# Design review: a minibinder against an Actinoplanes TIR domain-containing protein

A tyrosine on one of the target's helices marks this site, meeting both aromatic and acidic side chains of the starting binder. Around it lie a proline-bearing loop and several arginines. The target is a TIR domain-containing protein from Actinoplanes, and the binder is a helical design of 71 residues. All structures and binding outcomes here come from computation, not experiment.

Target sequence, possibly a single domain: MTSNAVPDDDRSPVFFMSYAHRPNNAGDHHVKQFYDLVYSHVDELLGLPPGQEAGFIDAEMTGGQRWSDDLAYAIGHCQVLVPLVSPRYTQSEWCAREWNAFQRRTRRTVPGGALSPGDLPVIPVWWTPYRLDRLPKAIRDVQFFTADGLPRPEMAQMYQKQGLYGLLQLGQPGLEVYEAVGWFLARRIADSYGTHDVEAGDVDFTGLSTRFGEDI

Starting binder: GAAKLSEEEAESIMSKIDFLYDNVDDDEIDDFDNLIDLFEDFFDSDEDDSAEALKKFLDALEKLYNKKKSQ

In silico complex, binder last:
């Protein structure tokens, strides 16, 4: 018997980034840019070995191929769900299924974790400006990423009022905040990965609700 | 490649979005969401279409901004 059995990779990817695809796929590169930024930071922060994935992004899908094996594996094994919240996100039946699938998973109790019992590590992020009073209740009840670690309060306000997509468009002041949010989000993801353990499981998307928070 | 917005244009847009974020009412939220969709359409547009997309966004921005500013 060898001592070098291939490790069971049941906690990879570290995060699953969920976003609503635009009708014309040509513009999705901004989401990919942010995903790559966070992926790189999480990989560095955790020192992941080659072949272990820091993240997964729900990329290019056709209606007939929405349930790829890679997507099902990722949502069933990821340790943190990262929704990029926009008006399109809150209206997306596919994003609601991803949310509901993750929320059905089981978190092991770990001493020192910040989450209340039963809560799962979901860190929604403002992608575009979006009013809190417009959110579905399930999303509104989750604590969004706050920019508490940023040097000045006006940077956090810029992030909240413009969203990451808006910050990217606004020149150097926006870019500074955008990159800072990416770094601090990655730290939050890495901290959650180190303090919570979400049990891997098979995901069955059949019968999941297309409305956020309705599959208990 | 060329930036899609000058620094001055971006700062003006940011200021107006900040104002609208704080000031739109419940019956204006759909207009605000549509405005954000138009902004995304502009930034995601091809070079051939970007001038038209920008005009649509700016027209919607000015309309909503001027409505709320006058209140």
């Amino acid at each position: 018997m060898t001592s070098n059995a291939v490790p069971d990779d049941d906690r990879s990817p570290v995060f699953f980034m969920s976003y609503a695809h635009r009708p014309n796929n040509a513009g999705d590169h901004h989401v990919k840019q942010f995903y790559d930024l966070v992926y790189s930071h999480v990989d560095e922060l955790l020192g992941l070995p080659p072949g272990q994935e820091a993240g997964f992004i729900d990329a290019e899908m056709t209606g007939g191929q929405r349930w790829s094996d890679d997507l099902a594996y990722a949502i069933g094994h990821c340790q943190v769900l990262v929704p990029l919240v926009s008006p399109r996100y809150t209206q997306s039946e596919w994003c609601a299924r991803e949310w509901n699938a993750f929320q059905r998973r089981t978190r092991r109790t770990v001493p020192g974790g910040a989450l209340s019992p039963g809560d799962l590590p979901v860190i929604p992020v403002w992608w575009t400006p979006y009013r809190l009073d417009r959110l579905p209740k399930a999303i509104r009840d989750v604590q969004f990423f706050t920019a508490d670690g940023l040097p000045r309060p006006e940077m956090a306000q810029m992030y909240q009022k413009q969203g990451l997509y808006g910050l990217l468009q606004l020149g150097q002041p926006g870019l500074e905040v955008y990159e800072a949010v990416g770094w601090f989000l990655a730290r939050r993801i890495a901290d959650s990965y180190g303090t919570h353990d979400v049990e891997a499981g098979d995901v069955d998307f059949t019968g999941l609700s297309t409305r956020f928070g309705e599959d208990i | 490649g060329a930036a899609k917005l000058s620094e001055e244009e971006a700062e003006s847009i940011m200021s107006k979005i900040d104002f609208l974020y704080d000031n739109v009412d419940d019956d204006e939220i759909d207009d605000f969401d549509n405005l954000i969709d138009l902004f995304e359409d502009f930034f995601d547009s091809d070079e051939d279409d970007s001038a038209e997309a920008l005009k649509k966004f700016l027209d919607a921005l000015e309309k909503l901004y001027n409505k709320k500013k006058s209140q």

Each mutant is built on the template, meaning the best design so far. All mutations are in the binder.

## M14F

M14, on binder helix 1, rests against target M158, Q162 and L170, and its backbone hydrogen-bonds to Q162. Grafting M14F onto the template loosens its predicted grip. The mutant cannot be placed reliably, so contacts offer no explanation, and M14 stays.

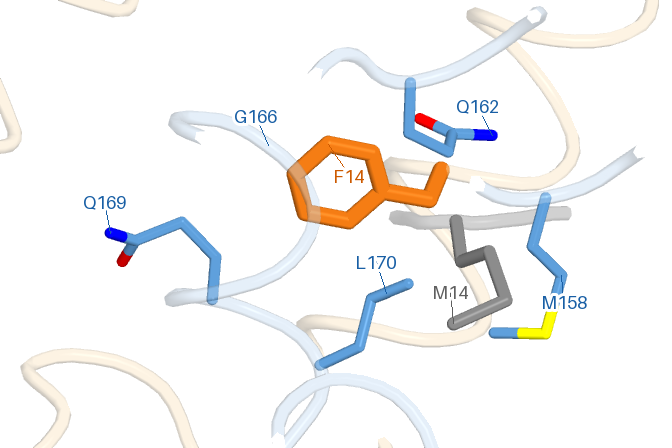
M14F near target M158, Q162 and L170, with the old side chain gray, the new one orange and target residues blue. Dashes in these pictures mark polar contacts in a single prediction; a bond that most other predictions lack is treated as absent in the text.

## I29L

I29, on binder helix 2, lies against target R134. Judged against the template, the I29L mutant's modelled hold is neither firmer nor looser. Leucine also reaches target R131, as does a new backbone hydrogen bond from binder Y21, but these apparently add little. The template is unchanged.

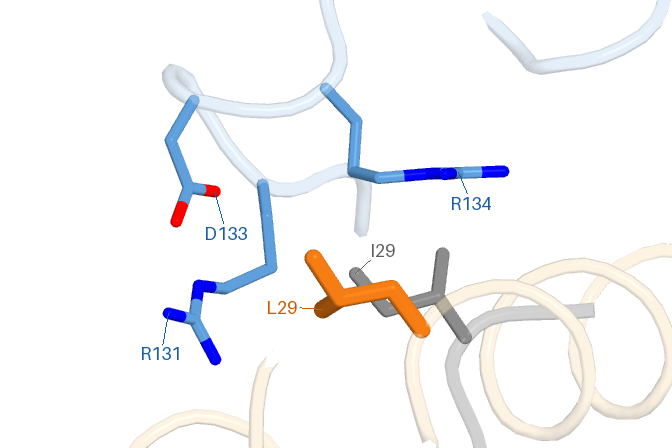
I29L beside target R131, D133 and R134.

## M14T+F43L

Binder M14 touches target M158, Q162 and L170, while F43 on helix 2 covers target Y165 and Q169. The pair's computed effect on binding is negative, and no dependable pose emerges. Both side chains shrink, which may cost nonpolar packing, though neither can be blamed alone. Both are dropped.

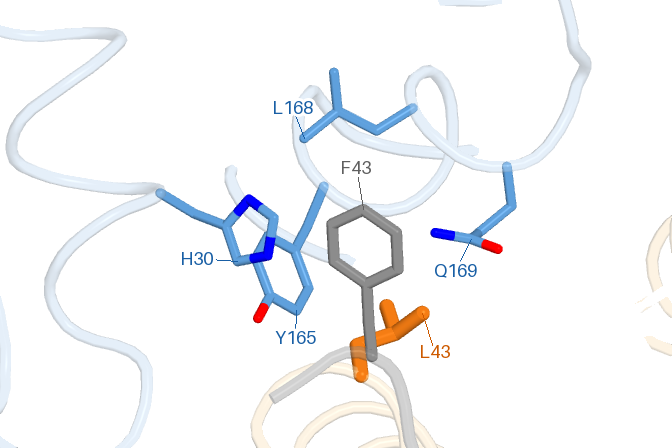
F43L with target H30, Y165, L168 and Q169.

## M14I+F39S

This mutant alters M14, next to target Q162 and L170, and helix 2 residue F39, which meets target Y165 and G166. Adding the pair weakens the template's predicted grip. The binding geometry is uncertain; a β-branched isoleucine may fit poorly, or the small, polar serine may leave a gap. Neither is kept.

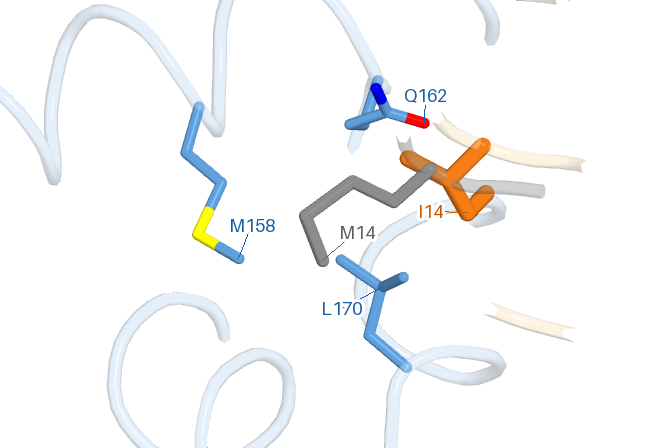
M14I among target M158, Q162 and L170.

## D18A

D18, on helix 1, contacts target K161 and hydrogen-bonds to target Q162. Compared with the template, the D18A mutant is expected to hold more firmly, and it becomes the template.

Alanine keeps the K161 contact without the hydrogen bond. Binder D26 gains a salt bridge to target R134, while binder D30 and D33 lose theirs, and E40 loses its bridge to target R88. These shifts do not readily explain the gain; alanine's preference for helices may contribute.

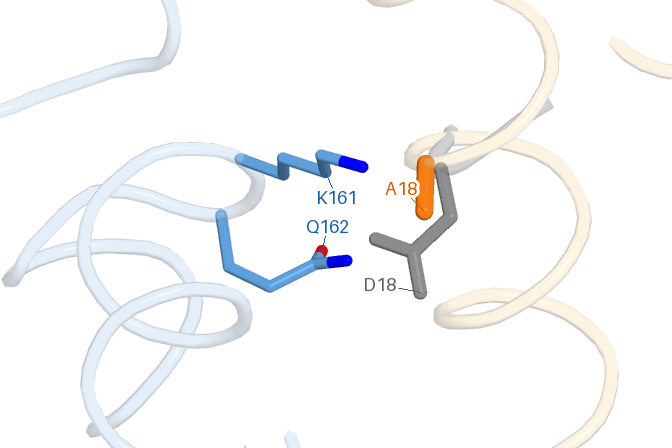
D18A next to target K161 and Q162.

## V24E+D37Q

V24, in the loop after helix 1, hydrogen-bonds through its backbone to target R131, and D37 on helix 2 forms a salt bridge with target R88. The predicted effect on binding is strongly negative, with no trustworthy placement. Glutamate may unsettle the loop, and neutral glutamine cannot form the salt bridge, but their shares are unknown. The pair is discarded.

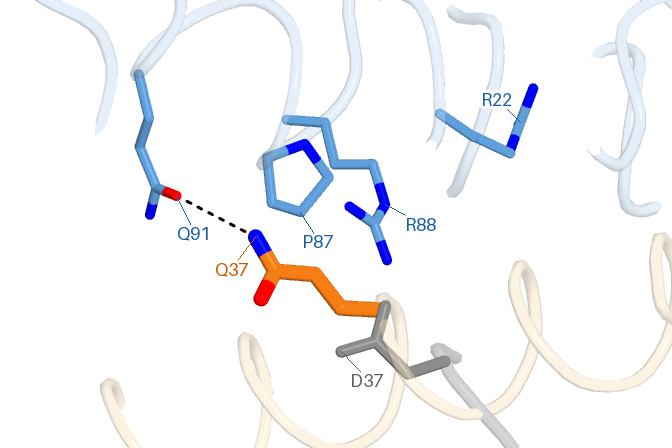
D37Q with target R22, P87, R88 and Q91.

## E11V

E11, on helix 1, has no lasting contact with the target. Introducing E11V loosens the template's modelled grip. The pose is too uncertain to show why, and E11 remains.

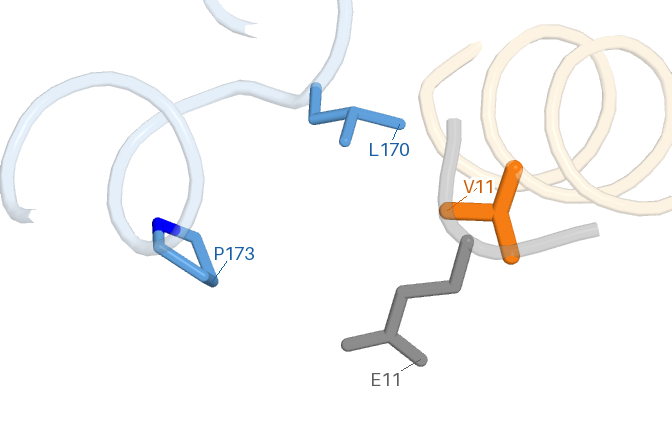
E11V near target L170 and P173.

## I29L on the D18A template

Binder I29 still leans on target R134. Against this template, the I29L mutant's predicted hold is firmer, and the mutation is carried forward.

Leucine again touches target R131 and R134, now adding a backbone hydrogen bond to R134. Binder D30 and D33 recover their salt bridges to that arginine as D26 gives up its own. Leucine may help here by restoring an arrangement that the starting design already had, which would fit its earlier neutral result.

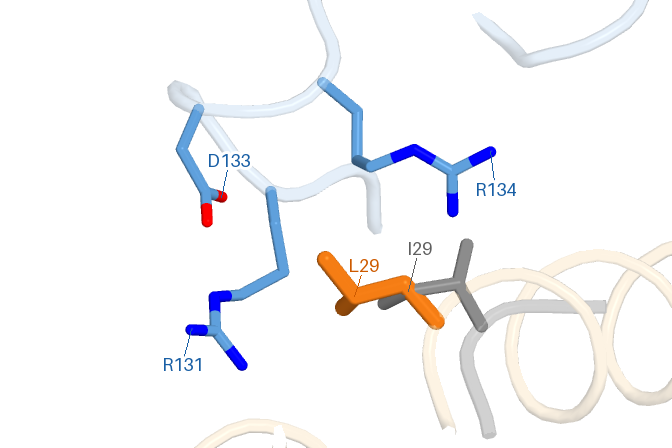
I29L alongside target R131, D133 and R134.

## M14F+D37E

Binder M14 sits against target M158, Q162 and L170, and binder D37 pairs with target R88. The computed effect on binding is positive, so both mutations join the template.

F14 leaves target M158 and spreads across Q162, G166, Q169 and L170. E37 trades the salt bridge for packing against target P87 and R88 and a backbone hydrogen bond to R88, which now pairs with binder E40 and D41. Binder A10 and F39 lose their packing against target L170, and E40 its bridge to target R22.

Since M14F alone scores worse on the starting design, the ring may depend on D37E or the intervening mutations, or D37E may supply the gain.

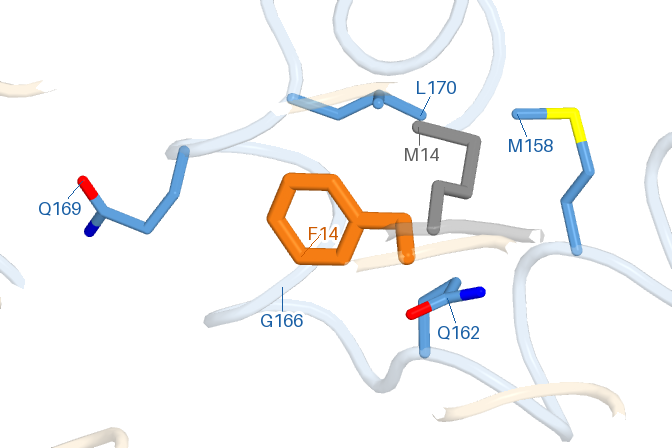
M14F amid target M158, Q162, G166, Q169 and L170.

## A10R+D26E

A10 on helix 1 only grazes target L170, while D26 on helix 2 sits near the like charge of target D133. Grafting both mutations onto the template improves its predicted grip, and both are kept.

R10 hydrogen-bonds to the backbone of target Q169, E26 makes no persistent contact, and binder D33 settles against target R134. The new hydrogen bond, reduced repulsion or both could be responsible.

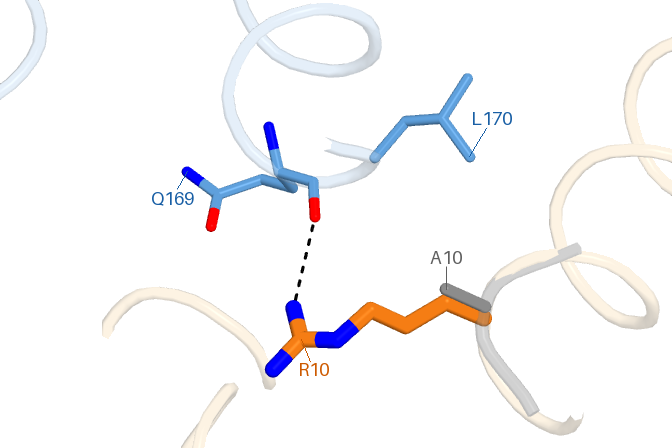
A10R beside target Q169 and L170.

## E11V+A53K

Neither E11 on helix 1 nor A53 on helix 3 steadily engages the target. The mutant's modelled hold is about equal to the template's. V11 brushes target L170, K53 stays clear, and binder E40 loses its backbone hydrogen bond to target Y165. These changes appear minor, and neither mutation is adopted.

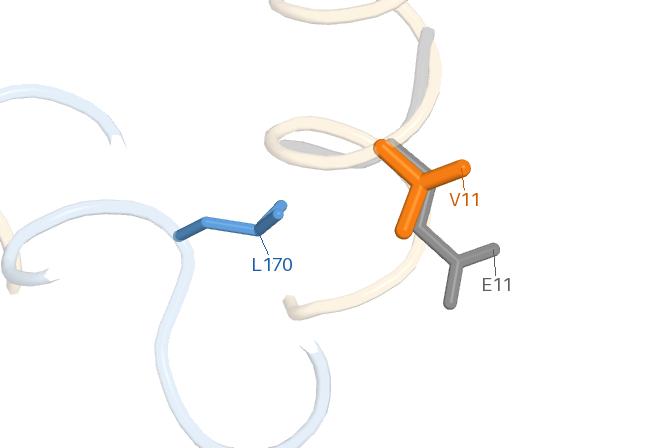
E11V with target L170.

## K4L

K4 lies in the binder's N-terminal loop, off the interface. The predicted effect of K4L on binding is neutral. Leucine also finds no partner on the target, which probably explains the result, and the template stands.

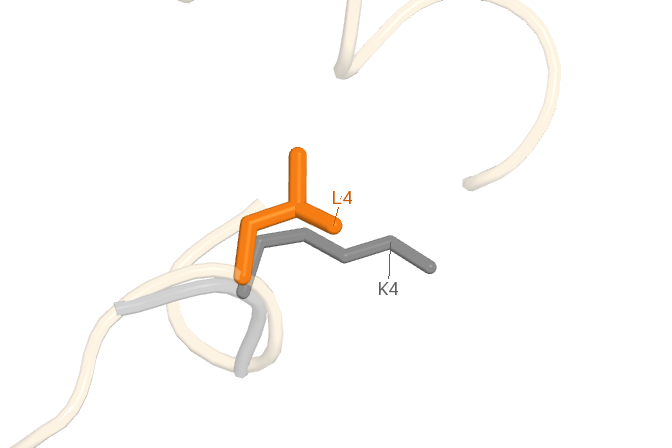
K4L, with no target residue near enough to draw.

## E11V on the template carrying A10R+D26E

Binder E11 still lacks a steady partner. Adding E11V alone leaves the expected grip essentially unchanged, and it is not kept. Valine makes no stable contact either, so contacts do not explain why the same mutation hurts an earlier template.

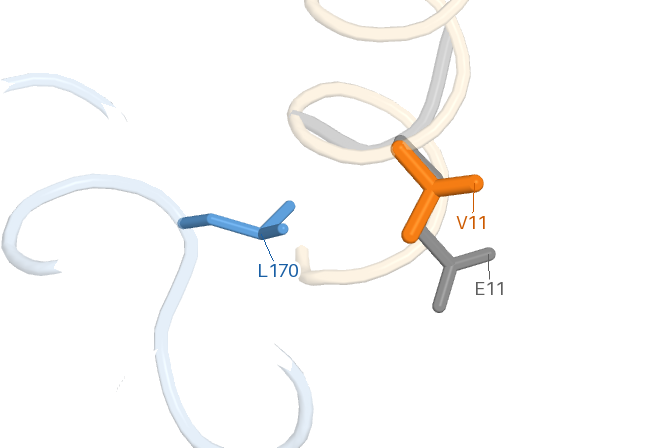
E11V shown with target L170.

## F39M+S50A

Binder F39 lies against target Y165 and G166, while S50 on helix 3 is off the interface. Judged against the template, this mutant's computed hold is firmer, and it becomes the template.

M39 retains only the Y165 contact, A50 remains uninvolved, and binder E11 now meets target P173. Flexible methionine may let the binder seat differently, or alanine may stabilize helix 3; neither is tested alone.

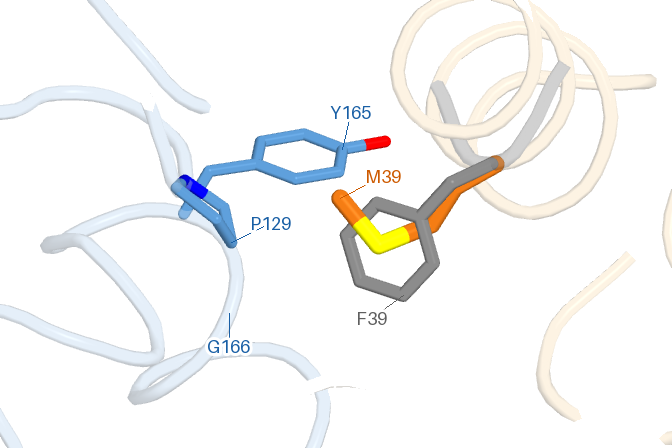
F39M near target P129, Y165 and G166.

## I17Y

I17, on helix 1, nestles against target P129. The modelled effect of I17Y on binding is strongly negative, and I17 stays.

Tyrosine loses P129 and only skims target Q162. Binder D22 loses packing against target K161, and E37 loses its contact with target P87 and backbone hydrogen bond to target R88, although binder D33 gains target Y130. The ring is probably too bulky here, displacing both helices.

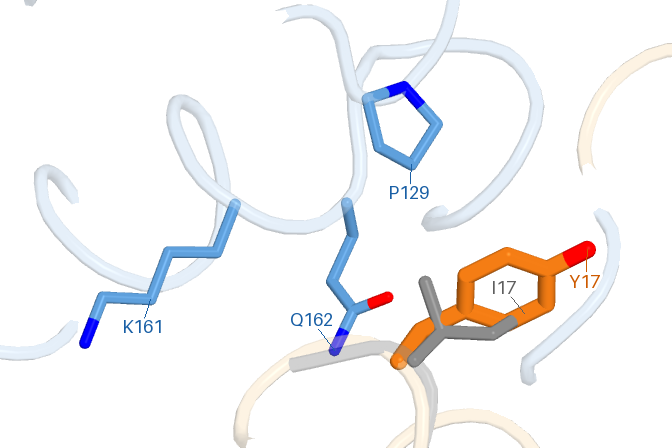
I17Y with target P129, K161 and Q162.

## The final design and what the target wants

The best design carries A10R+M14F+D18A+D26E+I29L+D37E+F39M+S50A and is predicted to bind far better than the start.

Final sequence: GAAKLSEEERESIFSKIAFLYDNVDEDELDDFDNLIELMEDFFDSDEDDAAEALKKFLDALEKLYNKKKSQ

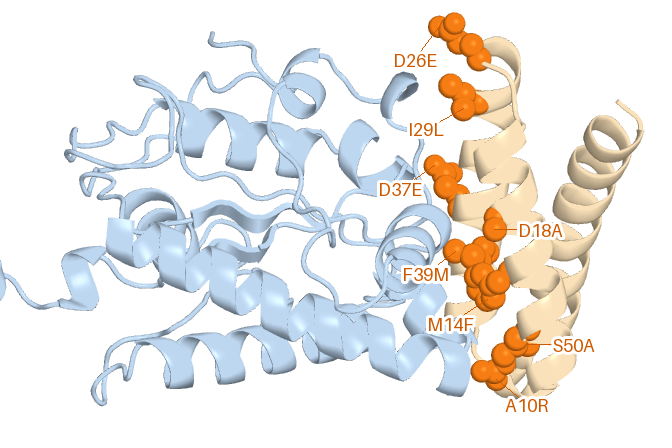
The final complex, with the target pale blue, the binder pale orange and side chains that differ from the start as orange spheres.

The predictions favor a nonpolar center. Binder I17, F32 and I36 gather around target P129, binder M39 and F43 cover target Y165, and binder F14 lies along the target helix from Q162 to L170.

Around that center they favor acidic side chains facing the target's positive charges: binder D22 at target K161, D30 and D33 at target R134, E37, E40 and D41 at target R88, and D41 and D44 at target R22. Binder D44 also hydrogen-bonds to target H30 and Y165, and the backbones of binder Y21 and V24 hold target R131. Many of these positions are never varied, so their roles rest on modelled contacts alone.

Alanine at binder position 18 and then leucine at 29 each help as single mutations, whereas R10, F14, E26, E37, M39 and A50 have support only in pairs. The predictions disfavor tyrosine at 17, V24E with D37Q, and β-branched residues at 14 combined with smaller ones at 39 or 43. They also favor retesting a mutation when the template changes, since M14F, I29L and E11V each fare differently in different backgrounds.